# Nanobody replacements at the surface of a DUF4347 protein

The starting design was a nanobody modelled against a DUF4347 domain-containing protein from Blastopirellula, with its CDR2 lying along a target helix.

Target sequence: MSYGQMILLTAADPWDLERLEAHLCADCEAEPEIGMLISSSPEGARFLELQWEDWAIAVVYESGDIVRQESAEIAQSFAEFREDQERIANCSQRIIVMASDDPEMEHFHDFALLIESLEKLPGAVLFDPENETFS

Starting nanobody: QVQLVESGGGLVQAGGSLRLSCAASGSIFSINDMGWYRQAPGKERELVAAISVRVGITYYADSVKGRFTISRDNAKNTVYLQMNSLKPEDTAVYYCAALDRRDKPLYWGQGTQVTVSS

In silico complex, binder last:
């Protein structure tokens, strides 16, 4: 069992991983046991990693035309009757949160606190891509 | 003290759907997460799904993933479990629980019976 969440950042102000790290450090809601740092995949993709002794979360920031196209698809398919459908459709930046497996639900609270902190970002809209639902 | 009242259980044929509700009342300010558990005869009570009441993120047991959806209505202090594609194996008493900060059940409802016939 693993957790995942997409946060659409519908405000125009641009973000990046360094700014996200600063926000999470200042907000201090999620407190990983080991630490938080910006890491790179072998292919060079950057992400922010929050580490517990036996569990981890990866936070990925994405922006640009592909994000806008996918946001338009999400809005068309799943936001048809929402008042903010157009704002969602025009979103060009997002955060993808992915956690490692948690079969005994030992870290659900830790994951929720991180999402609460990210929800505070301007224009944040929470979307669950696995279940195709907004929060 | 928190009271949890489940409703929506019943008899349904395999492949059918039911929607359970759990209304919470009382001093709920210390409760961050809500869960649905179930207990079949002769088995231990097991987690089915959980939801964060503040941000609405969800957790599902593997056995129900893709078939069940947990959701919330914070204005009514109510959590729902939409159960689709029901199987006889889903037959159980379903319990709503309020979880503490360590995700351990702190308060339980009385339970509602769900029976899925072939």
């Amino acid at each position: 069992m693993s957790y995942g969440q997409m946060i659409l950042l519908t405000a125009a102000d641009p973000w990046d991983l360094e700014r996200l790290e600063a926000h999470l450090c200042a907000d201090c809601e999620a407190e990983p046991e080991i630490g938080m740092l910006i890491s790179s995949s072998p292919e060079g993709a950057r992400f922010l990693e929050l580490q517990w002794e036996d569990w981890a979360i990866a936070v990925v920031y994405e922006s640009g035309d592909i994000v806008r196209q996918e946001s338009a698809e999400i809005a068309q398919s799943f936001a048809e009757f929402r008042e903010d459908q157009e704002r969602i459709a025009n979103c060009s930046q997002r955060i993808i949160v992915m956690a490692s497996d948690d079969p005994e639900m030992e870290h659900f609270h830790d994951f929720a606190l991180l999402i609460e902190s990210l929800e505070k970002l301007p224009g944040a809209v929470l979307f669950d891509p696995e279940n195709e639902t907004f929060s | 003290q928190v009271q949890l009242v489940e409703s929506g259980g019943g008899l349904v044929q395999a492949g059918g759907s039911l929607r359970l509700s759990c209304a919470a009342s009382g001093s709920i300010f210390s409760i961050n997460d809500m869960g649905w558990y179930r207990q079949a005869p002769g088995k231990e009570r097991e987690l089915v799904a959980a939801i964060s009441v503040r941000v609405g993120i969800t957790y599902y047991a593997d056995s129900v993933k893709g078939r069940f959806t947990i959701s919330r209505d914070n204005a009514k202090n109510t959590v729902y479990l939409q159960m689709n594609s029901l199987k006889p194996e889903d037959t159980a008493v379903y319990y709503c629980a309020a979880l503490d900060r360590r995700d351990k059940p702190l308060y339980w409802g009385q339970g509602t019976q769900v029976t899925v016939s072939s």

Numbering is sequential along each chain and follows no antibody scheme. Binder I57 sat against target F108, F111, A112 and I115, while binder Y59 covered target M1, Y3, M105 and F108. From CDR3, D103 hydrogen-bonded to the backbone of target H109, and framework K65 formed a salt bridge with target E130.

All structures and binding outcomes here were computed, and none was measured. Each mutant was compared with the template, meaning the best design up to that point.

## N32->Y + R54->L + T58->M + R101->K

This mutant underperformed in silico. Binder R54 had rested against target E116, whereas leucine met target L113 instead. The other three positions were peripheral. Removing a positive charge beside a glutamate may have hurt, but no replacement was tested alone.

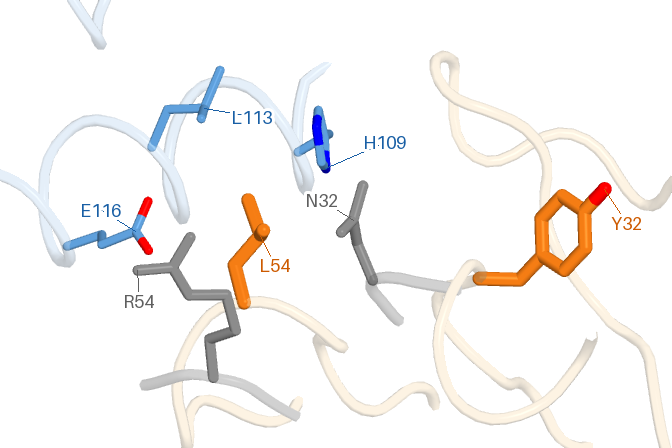
R54->L and N32->Y near target H109, L113 and E116, with old side chains gray, new ones orange and target residues blue. Only one of the repeated predictions is pictured each time, with dashes for its possible hydrogen bonds; the description keeps to bonds found in a majority of the models.

## V53->A + K104->R

The pair was predicted to be neutral, and the template was retained. Neither binder position held a steady contact before or after, which probably explains the tolerance.

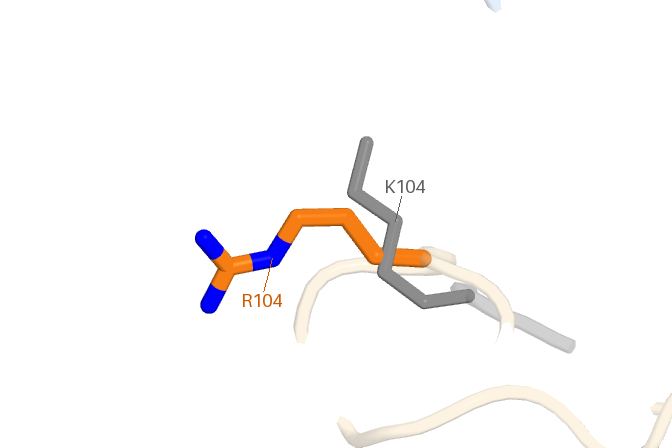
K104->R, with no target residue near enough to draw.

## S52->N + R54->V + G56->N + D103->G

Predicted binding was reduced. The complex could not be modelled reliably, leaving the new contacts unknown. Binder D103 had lain against target F108 and H109, and glycine offers no side chain for that job, although the three CDR2 replacements could also have contributed.

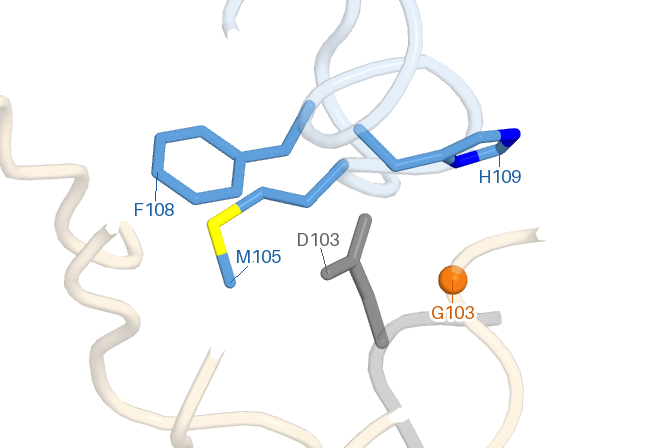
D103->G beside target M105, F108 and H109.

## I57->V + T58->L + Y59->S + D103->P

The predicted effect was negative. Binder V57 kept isoleucine's partners and L58 stayed marginal, but the small S59 no longer reached target M105. Binder P103 met target E106 and H109 without aspartate's hydrogen bond. Either loss could have mattered.

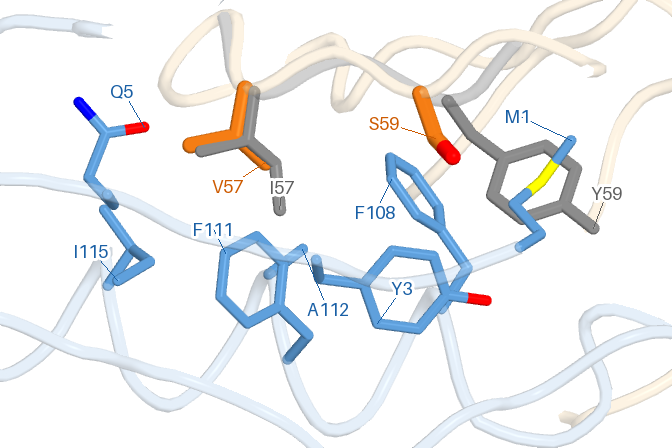
I57->V and Y59->S with target M1, Y3, F108, F111, A112 and I115.

## I51->S + I57->P

These replacements were predicted to be severely damaging, and no dependable binding geometry emerged. Binder I51 had only grazed target F108, while I57 had covered the helix's hydrophobic face. Proline may have shrunk that coverage or distorted the backbone, and serine may have weakened the loop's internal support.

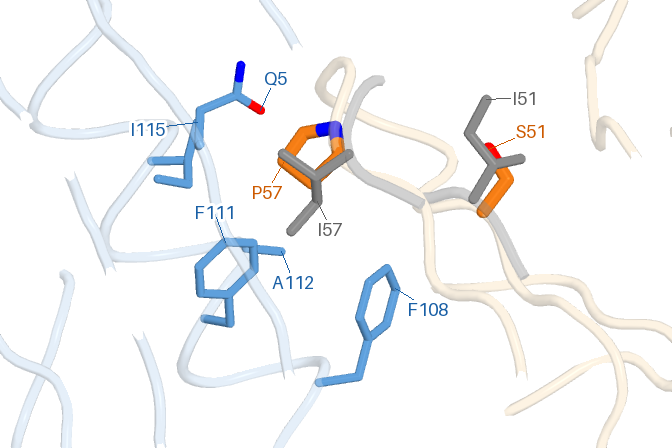
I57->P and I51->S near target F108, F111, A112 and I115.

## I57->L + D103->Q

Predicted binding was sharply reduced, and the nanobody's placement became uncertain. Both replacements look mild, but leucine branches differently from isoleucine, and glutamine is longer than aspartate and uncharged. One or both sites around target F108 may have needed a precise fit.

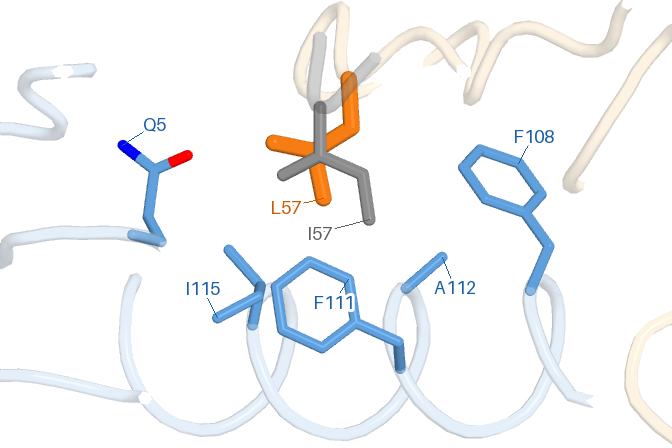
I57->L facing target F108, F111, A112 and I115.

## G56->A + D103->R

This mutant underperformed badly in silico and gave no trustworthy complex. A long, positive arginine seems a poor substitute for the aspartate that bonded to the backbone of target H109. Binder G56 had only brushed target S135, but alanine could have restricted the CDR2 turn.

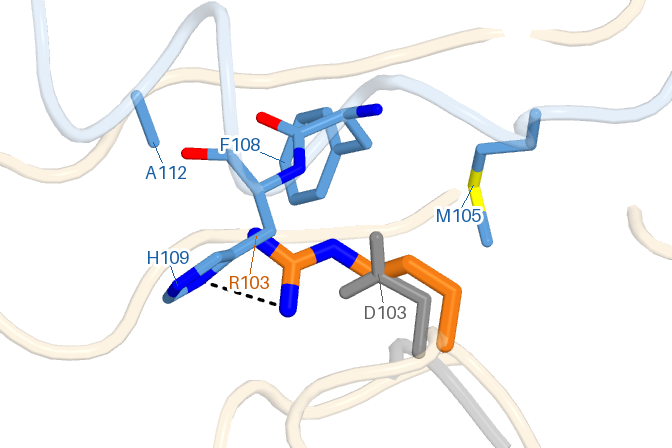
D103->R with target M105, F108, H109 and A112.

## S52->N + R54->P + V55->T + Y59->M

Predicted binding was improved, and this mutant became the template. Binder N52 settled against target F108 and A112, which serine had only skimmed. The flexible, hydrophobic M59 kept all of tyrosine's partners, and neighbouring binder Y60 gained target N131. Meanwhile, binder P54 largely withdrew from target E116, and T55 kept that glutamate but lacked valine's contacts with target I115 and S135 in this model.

A closer fit at position 52 or a loop stiffened by proline might explain the gain. Neither was isolated, and S52->N had also appeared in an earlier mutant that underperformed.

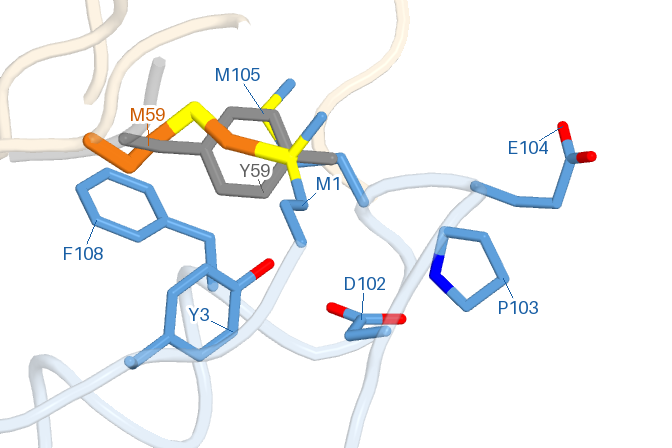
Y59->M among target residues including M1, Y3, M105 and F108.

## I51->G + I57->P + T58->H + R102->K

The combination was predicted to be strongly deleterious, with no reliable placement on the target. Of the binder residues replaced, only I57 had made substantial contact. Proline there was again a plausible cause, though again accompanied by a smaller residue at position 51.

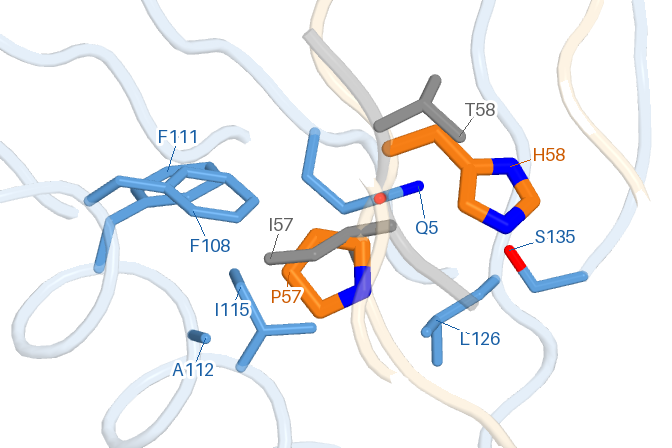
I57->P and T58->H near target F108, F111, A112, I115 and L126.

## I31->R + D33->E

This pair was predicted to be advantageous and was carried forward. Binder E33 kept the contact with target F108 and also reached target H109, forming a hydrogen bond. Glutamate's extra methylene probably brought the carboxylate within range. Binder position 31 made no lasting contact either way, though arginine could have complemented the acidic target from a distance.

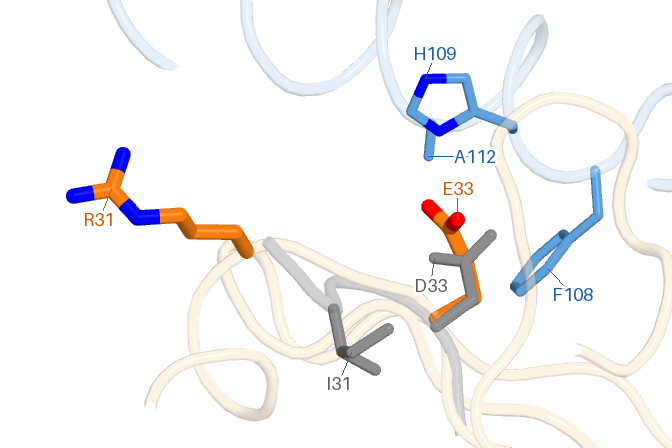
D33->E and I31->R with target F108, H109 and A112.

## N52->Q + R102->L

The predicted effect was strongly negative, and the modelled complex was too uncertain to read. Binder N52 had fitted against target F108 and A112, where a longer amide may have been crowded. Binder R102 had only light contact with target M105 and E106, but its charge might also have counted.

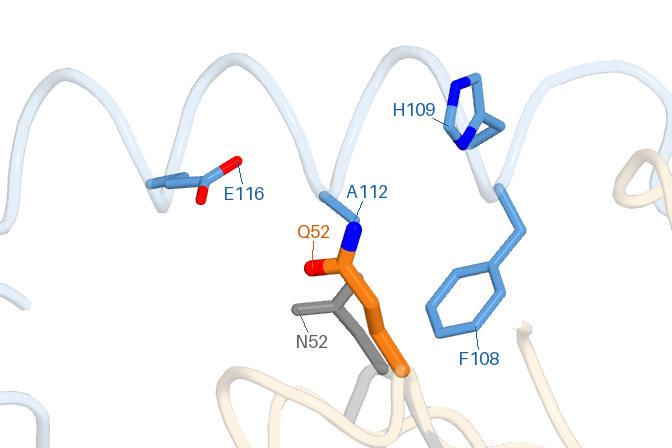
N52->Q beside target F108, H109, A112 and E116.

## I51->T + T55->E

These replacements were predicted to be highly damaging, and no convincing arrangement was found. In the template, binder T55 lay against target E116 and made a backbone hydrogen bond to target S135. Glutamate there could have been repelled by the acidic surroundings, while threonine made binder position 51 more polar.

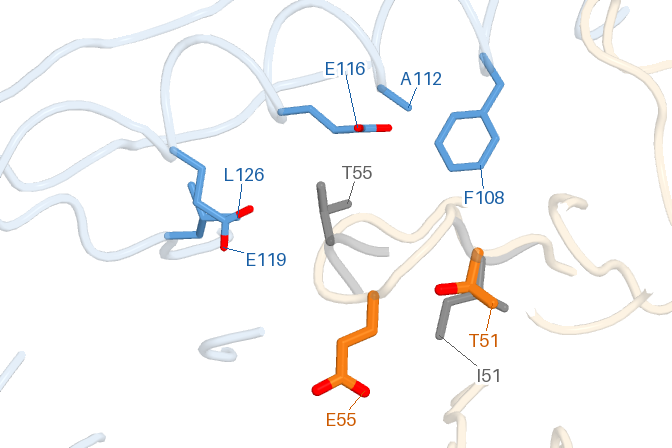
T55->E and I51->T laid onto the earlier design's pose, with target F108, A112, E116, E119 and L126.

## N52->T + T55->H

Predicted binding was greatly reduced, even though binder H55 gained a hydrogen bond to target E119. Binder T52 lost target A112, binder E33 lost target H109, and binder A50 lost target M105. Framework D62 bonded to target S2 but also approached the like-charged target D101. The nanobody seemed to have shifted, trading central contacts for peripheral ones.

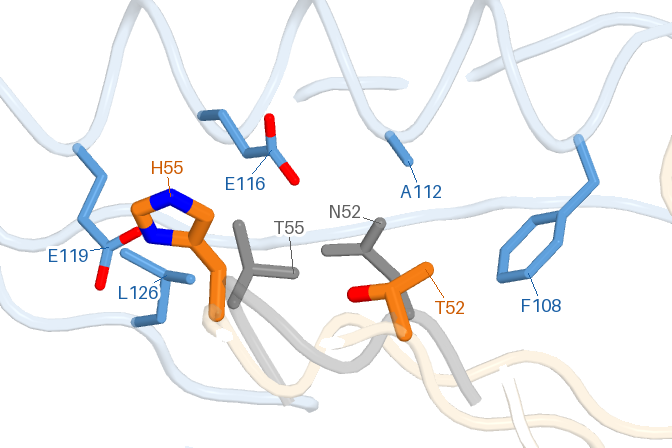
T55->H and N52->T near target F108, A112, E116 and E119.

## E33->S + R101->P

In silico, this mutant underperformed by a wide margin. Binder S33 lost the hydrogen bond to target H109 and scarcely reached F108. Binder R101 had also leaned on that histidine, which proline only grazed. Loosening both holds on target H109 probably accounted for the drop.

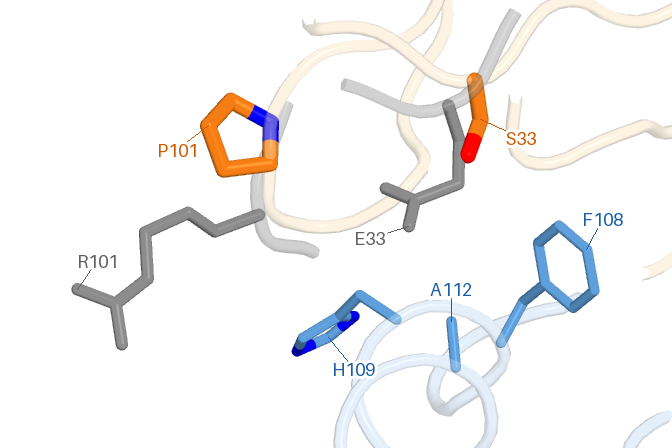
E33->S and R101->P with target F108, H109 and A112.

## I51->V + V53->L

The pair was predicted to be beneficial and entered the template. Direct contacts did not explain it: binder position 51 still only brushed target F108, and position 53 had no steady partner. Elsewhere, binder P54 gained contact with target E116, and binder D103 added a hydrogen bond to the backbone of target H107, suggesting an indirect adjustment of the loops.

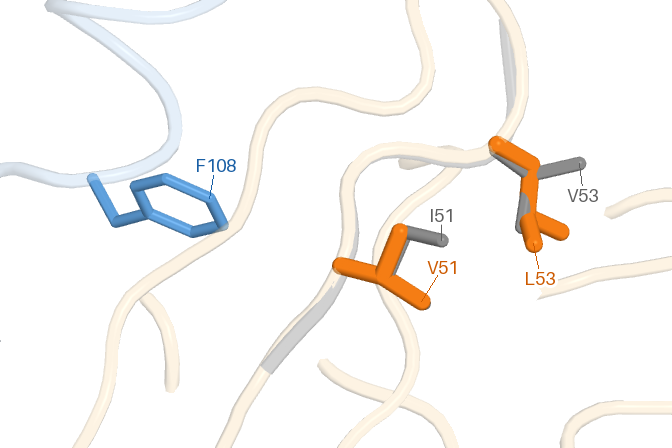
I51->V and V53->L with target F108.

## V51->L + D103->I

This mutant was predicted to be severely deleterious and could not be placed with confidence. Binder D103 had been bonding to the backbone of target H107, F108 and H109, which isoleucine's hydrocarbon side chain cannot do. That was the likelier cause, although V51->L was not tested separately.

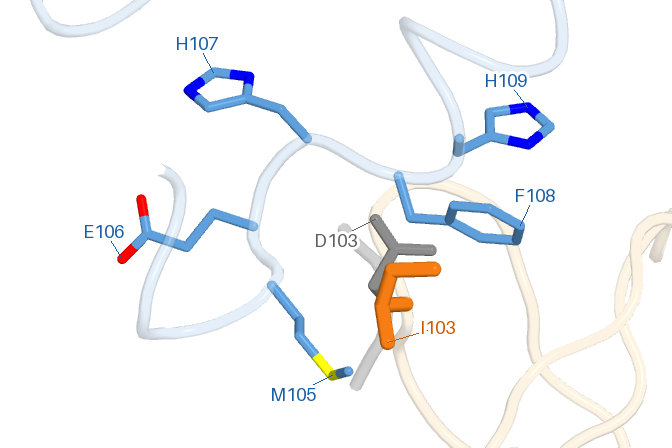
D103->I beside target M105, E106, H107, F108 and H109.

## The final design and what the target favors

The best design was the template left by I51->V + V53->L, and it far outperformed the start in silico, with a confidently modelled interface. Altogether it carried I31->R + D33->E + I51->V + S52->N + V53->L + R54->P + V55->T + Y59->M.

Final nanobody: QVQLVESGGGLVQAGGSLRLSCAASGSIFSRNEMGWYRQAPGKERELVAAVNLPTGITMYADSVKGRFTISRDNAKNTVYLQMNSLKPEDTAVYYCAALDRRDKPLYWGQGTQVTVSS

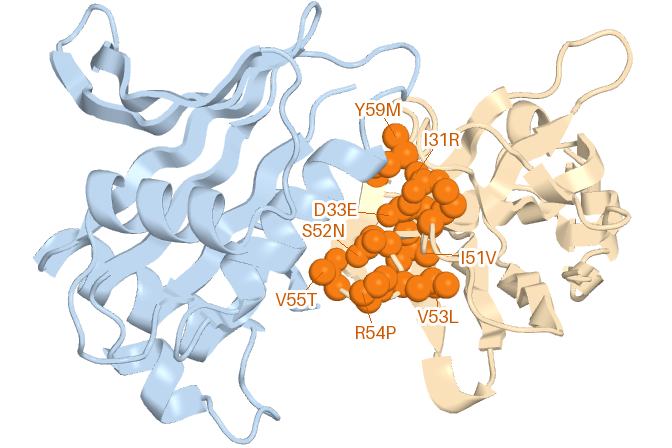
The whole final complex, with the target pale blue, the binder pale orange and side chains that differ from the start as orange spheres.

The predictions favored hydrophobic cover around target F108, supplied by binder I57 on the helix and M59 reaching toward target M1, Y3 and M105. They also favored polar partners around target H109: a glutamate at binder position 33, R101 alongside, and an aspartate at 103, whose short carboxylate plausibly suits the exposed backbone amides where the helix begins. Compact binder residues N52 and T55 fitted beside target A112 and E116, respectively.

Every mutant that replaced binder I57 or D103 underperformed in silico, even with conservative choices. The predictions also disfavored mutants with serine at binder position 33, glutamine or threonine at 52, glutamate or histidine at 55, or glycine or a polar residue at 51. Because replacements always came in groups, each of these single-position preferences remains an inference.